# Reading a nanobody interface on a Methylosinus phosphopantetheine-binding protein

The surface we are studying belongs to a phosphopantetheine-binding protein from Methylosinus. It consists mainly of a helix and the loop that follows it, and it mixes hydrophobic side chains with acidic ones. The binder is a nanobody of 121 residues. All structures and binding effects here are computed, and none has been measured.

Target sequence: MADDPQEKAKLVEEIIEVIAAEGMVDRTKVTPDATIESLDLKSVDIVMILTALEEKFNVYIPMDGSLQDAKTVEALIGAIAEYVMKEREKQ

Starting nanobody: QVQLQESGGGLVQAGGSLRLSCAASRSLDNVYRVNWYRQPPGMQRELVATIRGTGFIHYADSVKGRFTISRDRARNTVYLQMNSLKPEDTGVYYCNAIVVNVEYDSLDFYWGQGTQVTVSS

Residues are numbered sequentially along each chain, without an antibody numbering scheme. At the start, the binder's CDR3 lies against the target's Lys42, Ser43, Val44 and Val47, and CDR1 reaches Val47 and Met63. CDR1 and CDR2 both meet the target's Glu54 and Tyr60, and CDR2 also touches Glu55. Mutations are always in the binder, and each candidate is compared with its parent, the best design up to that point.

## 1. R33K+S106F

With R33K+S106F in place, predicted binding falls. In the parent, CDR1's Arg33 forms a salt bridge with the target's Glu54 and hydrogen-bonds to Tyr60 and the Ile61 backbone. CDR3's Ser106 bonds through its backbone to the target's Ser43. Lysine keeps the charge but offers fewer hydrogen-bonding options, while phenylalanine adds bulk. The candidate has no reliable modelled pose, so we cannot assign blame.

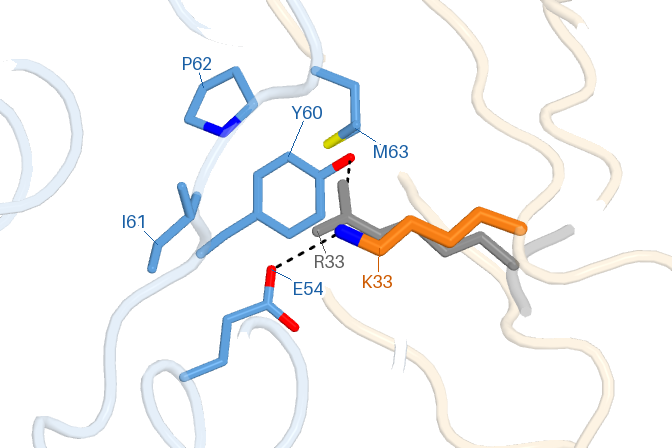
R33K near the target's Glu54, Tyr60 and Ile61, with the old side chain gray, the new one orange and target residues blue. Here and below, any dashes link polar atoms that lie close in one sampled model; the text goes by what most predictions agree on, which may be fewer bonds.

## 2. N35P+V100H

The N35P+V100H variant is predicted to bind more weakly than the parent. Asn35 in CDR1 has no steady target contact, but proline could disturb its strand. Val100 in CDR3 rests on the target's Ser43, Val44 and Val47, a largely nonpolar spot that may suit histidine poorly. Both explanations are tentative, since the binding position is uncertain.

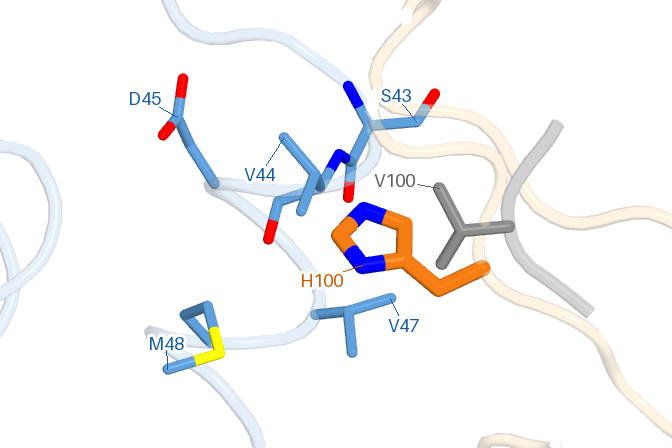
V100H, laid onto the parent's pose, near the target's Ser43, Val44 and Val47.

## 3. R33A

The R33A mutant looks like an improvement in the prediction. Alanine gives up all of Arg33's contacts, including the salt bridge. In CDR2, however, Arg52, already paired with the target's Glu54, gains the hydrogen bond to the Ile61 backbone, and Phe56 now packs against the target's Tyr60. Perhaps the two arginines were competing for one site. R33A is carried forward.

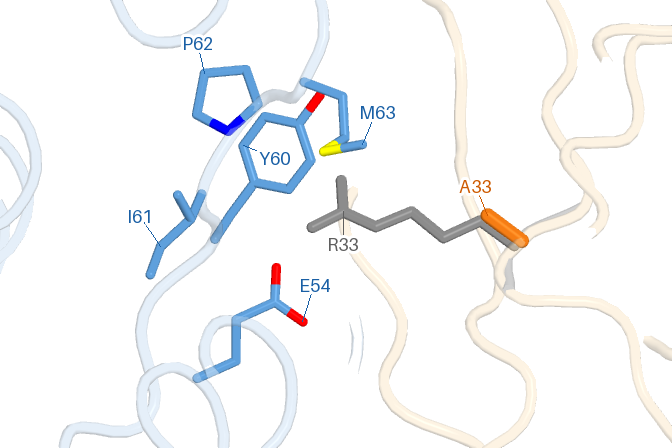
R33A beside the target's Glu54, Tyr60 and Ile61.

## 4. Y32F+S106F

The modelled interaction of Y32F+S106F loses strength against the parent. In CDR1, Phe32 covers the target's Val47 and Met63 just as tyrosine does. Position 106 only grazes the target's Ser43 with either side chain. The contacts do not explain the decline.

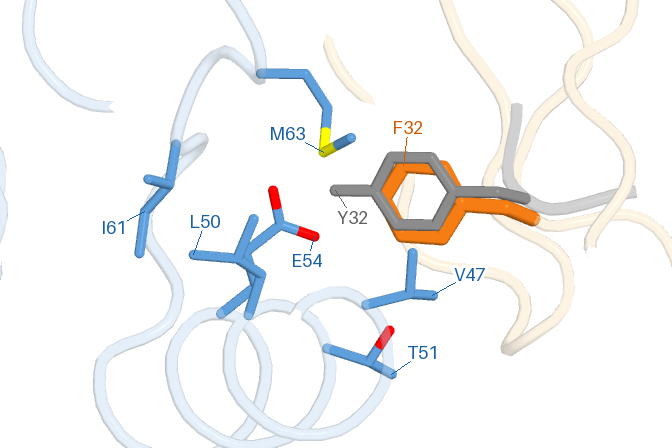
Y32F near the target's Val47, Glu54 and Met63.

## 5. R52N+E103I

With R52N+E103I, predicted binding falls sharply, and no dependable pose emerges. Asparagine is too short and lacks the charge to reproduce Arg52's links to the target's Glu54, Tyr60 and Ile61. Glu103 in CDR3 has no steady target contact, so position 52 is the likelier cause, though it is not tested alone.

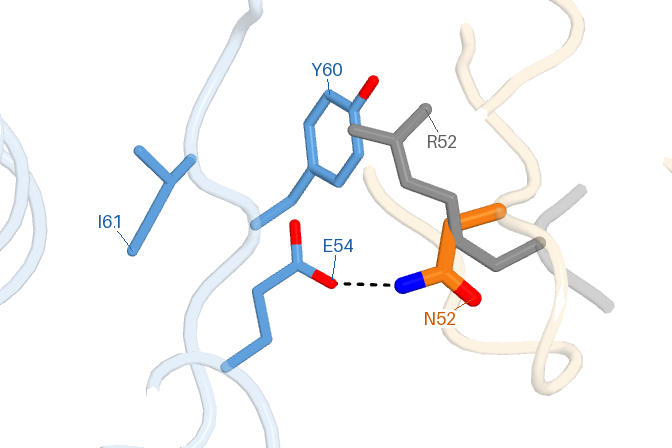
R52N facing the target's Glu54, Tyr60 and Ile61.

## 6. H58Y

Set against the parent, H58Y is a weaker binder in the model. Histidine and tyrosine at this CDR2 position both lie against the target's Tyr60. The larger ring finds no new partner in this setting, but that leaves the loss itself unexplained.

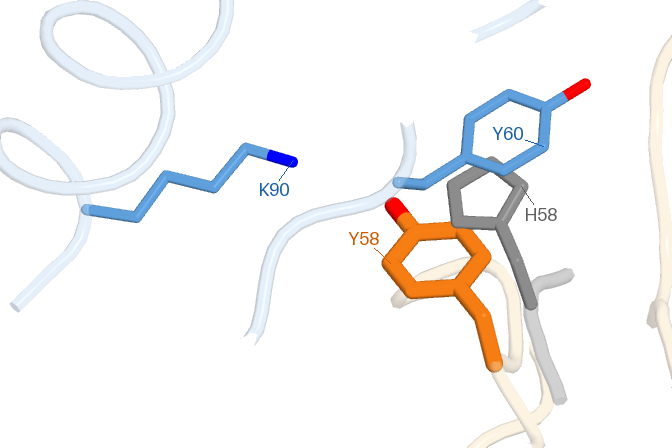
H58Y near the target's Tyr60 and Lys90.

## 7. S106R

As computed, S106R looks like a wash. Ser106 only brushes the target's Ser43, whereas Arg106 forms a hydrogen bond to it. That bond uses the binder's backbone, so the new charged side chain seems to add little. The parent stays.

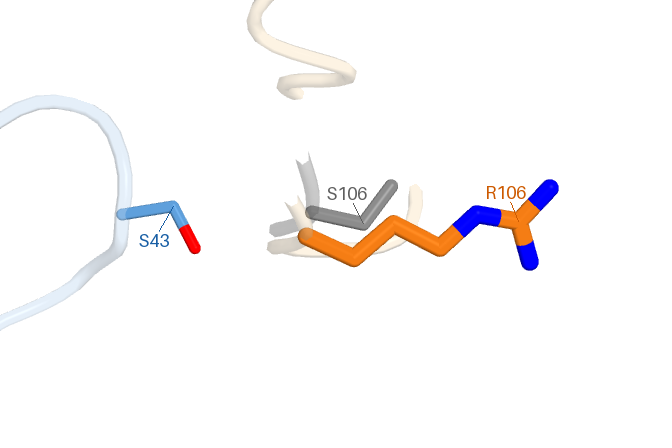
S106R beside the target's Ser43.

## 8. R52S+D105N+L107W

The predicted interaction of R52S+D105N+L107W loses much of the parent's strength. Serine removes Arg52's salt bridge to the target's Glu54. In CDR3, asparagine neutralizes Asp105, which sits against the target's Lys42 and hydrogen-bonds to Ser43, and tryptophan enlarges the residue resting on Met63. Any of these could matter, and the complex is too uncertain to tell them apart.

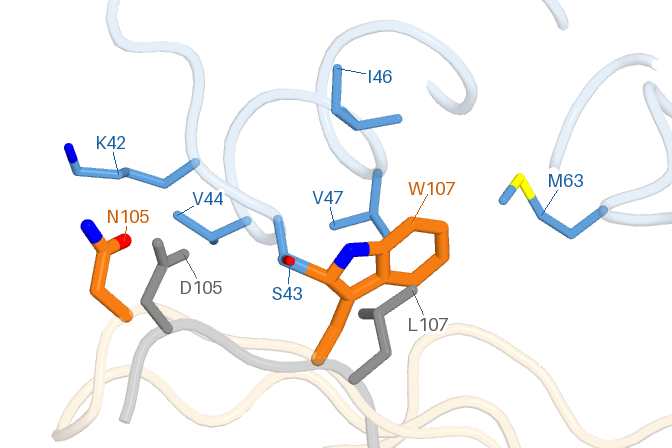
L107W and D105N near the target's Lys42, Ser43, Val47 and Met63.

## 9. R52L+H58Y+S106R

With R52L+H58Y+S106R in place, predicted binding rises. Leu52 gives up the salt bridge and the bond to the target's Ile61, and packs against Thr51, Glu54 and Tyr60. Tyr58 now reaches the target's Val59 as well as Tyr60, and hydrogen-bonds to Glu87. Arg106 again bonds to Ser43 through its backbone.

Nearby, the binder's Tyr32 gains a hydrogen bond to the target's Glu54 and contact with Leu50. Its Asn35 bonds to Tyr60, while its Phe56 leaves Val59 and Tyr60.

Recall that H58Y alone is predicted to hurt and S106R alone to change little. Leucine may therefore permit an arrangement in which Tyr58 becomes useful, although R52L is never tested by itself. All three mutations are carried forward.

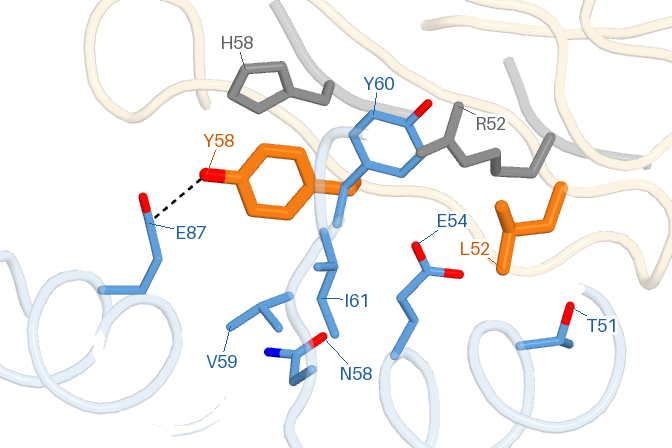
R52L and H58Y among the target's Thr51, Glu54, Val59, Tyr60 and Glu87.

## 10. F56S

The F56S variant is predicted to be a far weaker binder than the parent. Phe56 spreads its ring over the target's Glu54, Glu55 and Asn58. Serine holds none of these contacts, and the binder's Tyr58 also loses its bond to Glu87. Even polar residues offer carbon atoms to pack against, and covering them may steady CDR2.

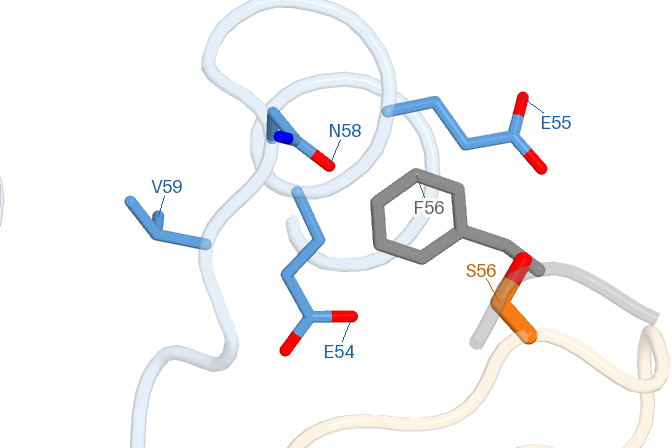
F56S near the target's Glu54, Glu55 and Asn58.

## 11. L52T

In the model, L52T looks like a large step backward. Leucine fits against the target's Thr51, Glu54 and Tyr60, while threonine only skims the last two. The binder's Phe56 shifts from Glu55 to Val59, its Tyr58 loses Val59, and its Ala33 settles against Tyr60. The shorter, more polar side chain probably underfills the site.

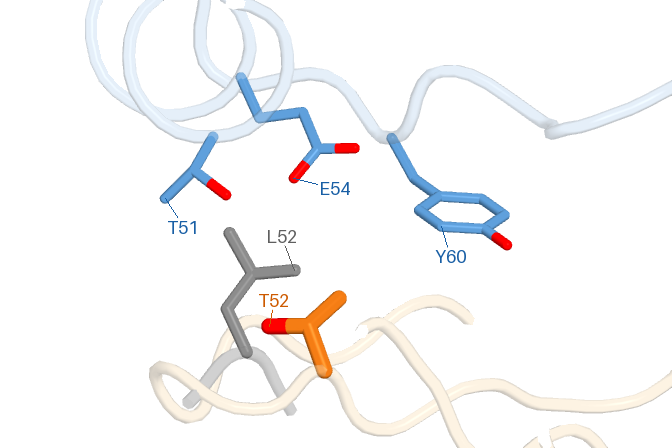
L52T facing the target's Thr51, Glu54 and Tyr60.

## 12. Y58V+V100M

The computed interaction of Y58V+V100M is far weaker than the parent's. Valine lacks the ring that Tyr58 lays on the target's Val59 and Tyr60, and the hydroxyl it offers Glu87. Methionine may be too long for Val100's place against the target's Val44 and Val47. With no trustworthy pose, neither idea can be checked.

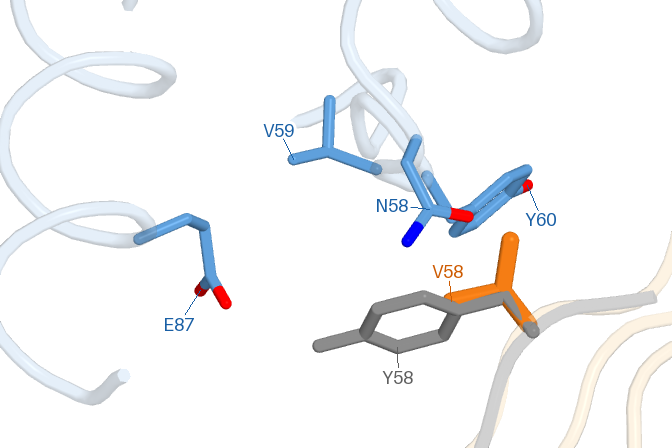
Y58V, laid onto the parent's pose, near the target's Val59, Tyr60 and Glu87.

## 13. A33R

With A33R in place, predicted binding rises. Ala33 makes only glancing contact with the target's Tyr60, whereas arginine packs against it and forms a salt bridge with Glu54. The binder's framework Tyr37 takes over the hydrogen bond to Tyr60 from Asn35, and both Asn35 and Thr50 withdraw from that ring.

This reverses the mutation of candidate 3, yet both steps are favored. The likely difference is position 52: with leucine there, Arg33 has no rival arginine at the target's Glu54. A33R is carried forward.

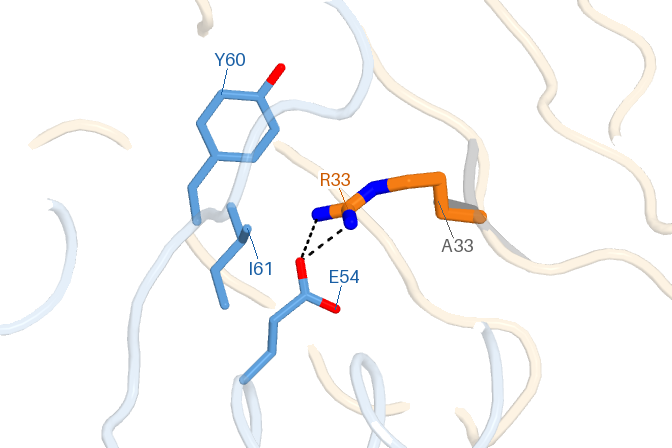
A33R beside the target's Glu54 and Tyr60.

## 14. R106T+L107F

The R106T+L107F variant is a stronger predicted binder than the parent. Leu107 only lightly touches the target's Ser43, Val47 and Met63, while phenylalanine packs against them and Ile46 too. Thr106 loses the backbone hydrogen bond to the target's Ser43, as does the binder's Asp105. Fuller coverage of the hydrophobic patch plausibly outweighs these losses, but the mutations are not separated. Both are carried forward.

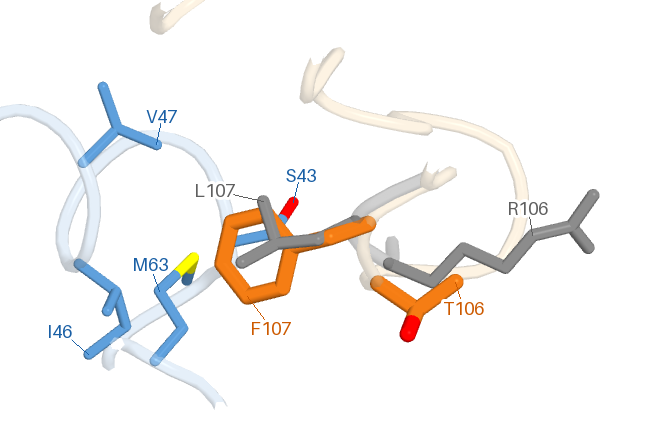
L107F and R106T against the target's Ser43, Ile46, Val47 and Met63.

## 15. F56N+Y58I+F107Y

The F56N+Y58I+F107Y mutant looks like a major step backward in the prediction. Tyr107 keeps phenylalanine's contacts, but Asn56 retains only a trace of contact with the target's Glu55. Ile58 loses the packing around Tyr60 and the bond to Glu87. The binder's Tyr32 also loses its bond to Glu54, and its framework Asp61 loses a salt bridge to Lys90. Removing the CDR2 rings is the probable cause.

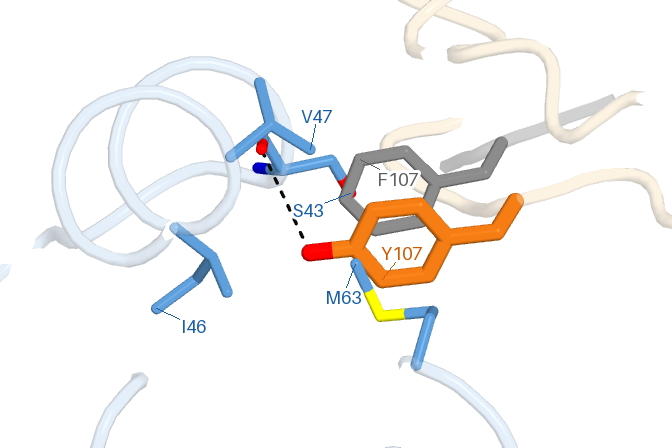
F107Y against the target's Ser43, Ile46, Val47 and Met63.

## 16. Y32S

The modelled interaction of Y32S loses a great deal of strength against the parent. Tyr32 covers the target's Val47 and Met63 while hydrogen-bonding to Glu54. Serine keeps only Val47, and the binder's Arg33 moves from Tyr60 toward Thr51 and Met63. Serine has a hydroxyl too, but apparently lacks the reach to link the hydrophobic patch with the acid.

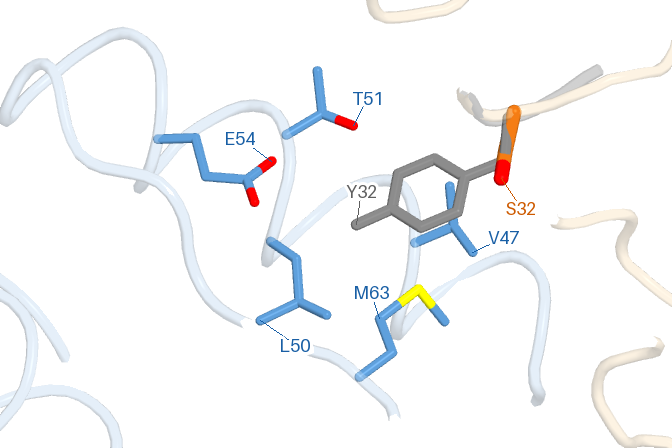
Y32S near the target's Val47, Glu54 and Met63.

## 17. F109Y

With F109Y in place, predicted binding stays about level. Phe109 in CDR3 rests on the target's Met63. Tyrosine makes lighter contact, and the binder's Ile98 loses its own contact with Met63. This edge of the interface seems to tolerate some loosening. The parent is retained.

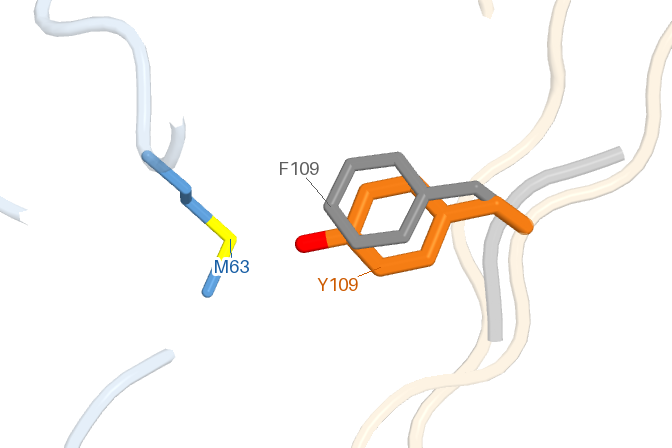
F109Y beside the target's Met63.

## 18. L52R+Y58H+T106S

Set against the parent, L52R+Y58H+T106S is predicted to bind far more weakly. Arg52 trades packing on the target's Thr51 for a salt bridge with Glu54. His58 keeps only Tyr60, and position 106 still just grazes Ser43. The binder's Arg33 regains hydrogen bonds to Tyr60 and Ile61, but its Tyr32, Tyr37 and Thr54 each lose a bond to the target.

This candidate is the starting sequence plus L107F. Phe107 evidently cannot make up for the original arrangement, with two arginines at Glu54 and a histidine that misses Glu87.

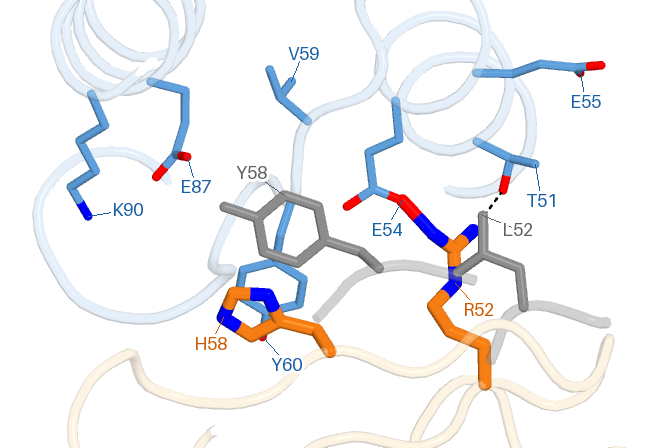
Y58H and L52R near the target's Thr51, Glu54, Tyr60 and Glu87.

## The resulting design and what the target favors

The best design is candidate 14, which differs from the start by R52L+H58Y+S106T+L107F. It is predicted to bind far better than the starting nanobody, and its interface is modelled with confidence.

Final sequence: QVQLQESGGGLVQAGGSLRLSCAASRSLDNVYRVNWYRQPPGMQRELVATILGTGFIYYADSVKGRFTISRDRARNTVYLQMNSLKPEDTGVYYCNAIVVNVEYDTFDFYWGQGTQVTVSS

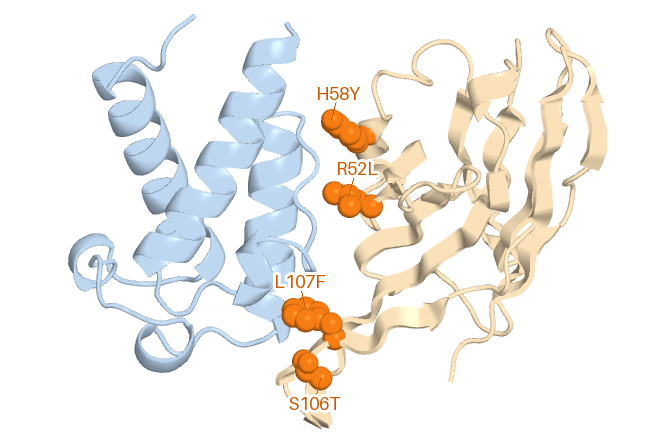
The final complex, with the target pale blue, the binder pale orange and side chains that differ from the start as orange spheres.

Over the target's hydrophobic patch of Val44, Ile46, Val47 and Met63, the predictions favor nonpolar cover from the binder's Val100, Phe107 and Tyr32, the last also bonding to Glu54. Asp105 supplies polar contacts at the target's Ser43, though its role is never isolated. Binder positions 106 and 109 appear more forgiving.

Around the target's Glu54 and Tyr60, the predictions favor a single arginine, best placed at binder position 33 with leucine at 52. CDR2 does best with aromatic rings: Phe56 over the target's Glu54, Glu55 and Asn58, and, in the Leu52 setting, Tyr58 reaching across Tyr60 to Glu87.

They argue against arginines at both 33 and 52, against small polar residues at 32, 52 or 56, and, less directly, against a branched aliphatic residue at 58. Because the same substitution can help in one parent and hurt in another, positions 33, 52 and 58 are best chosen together.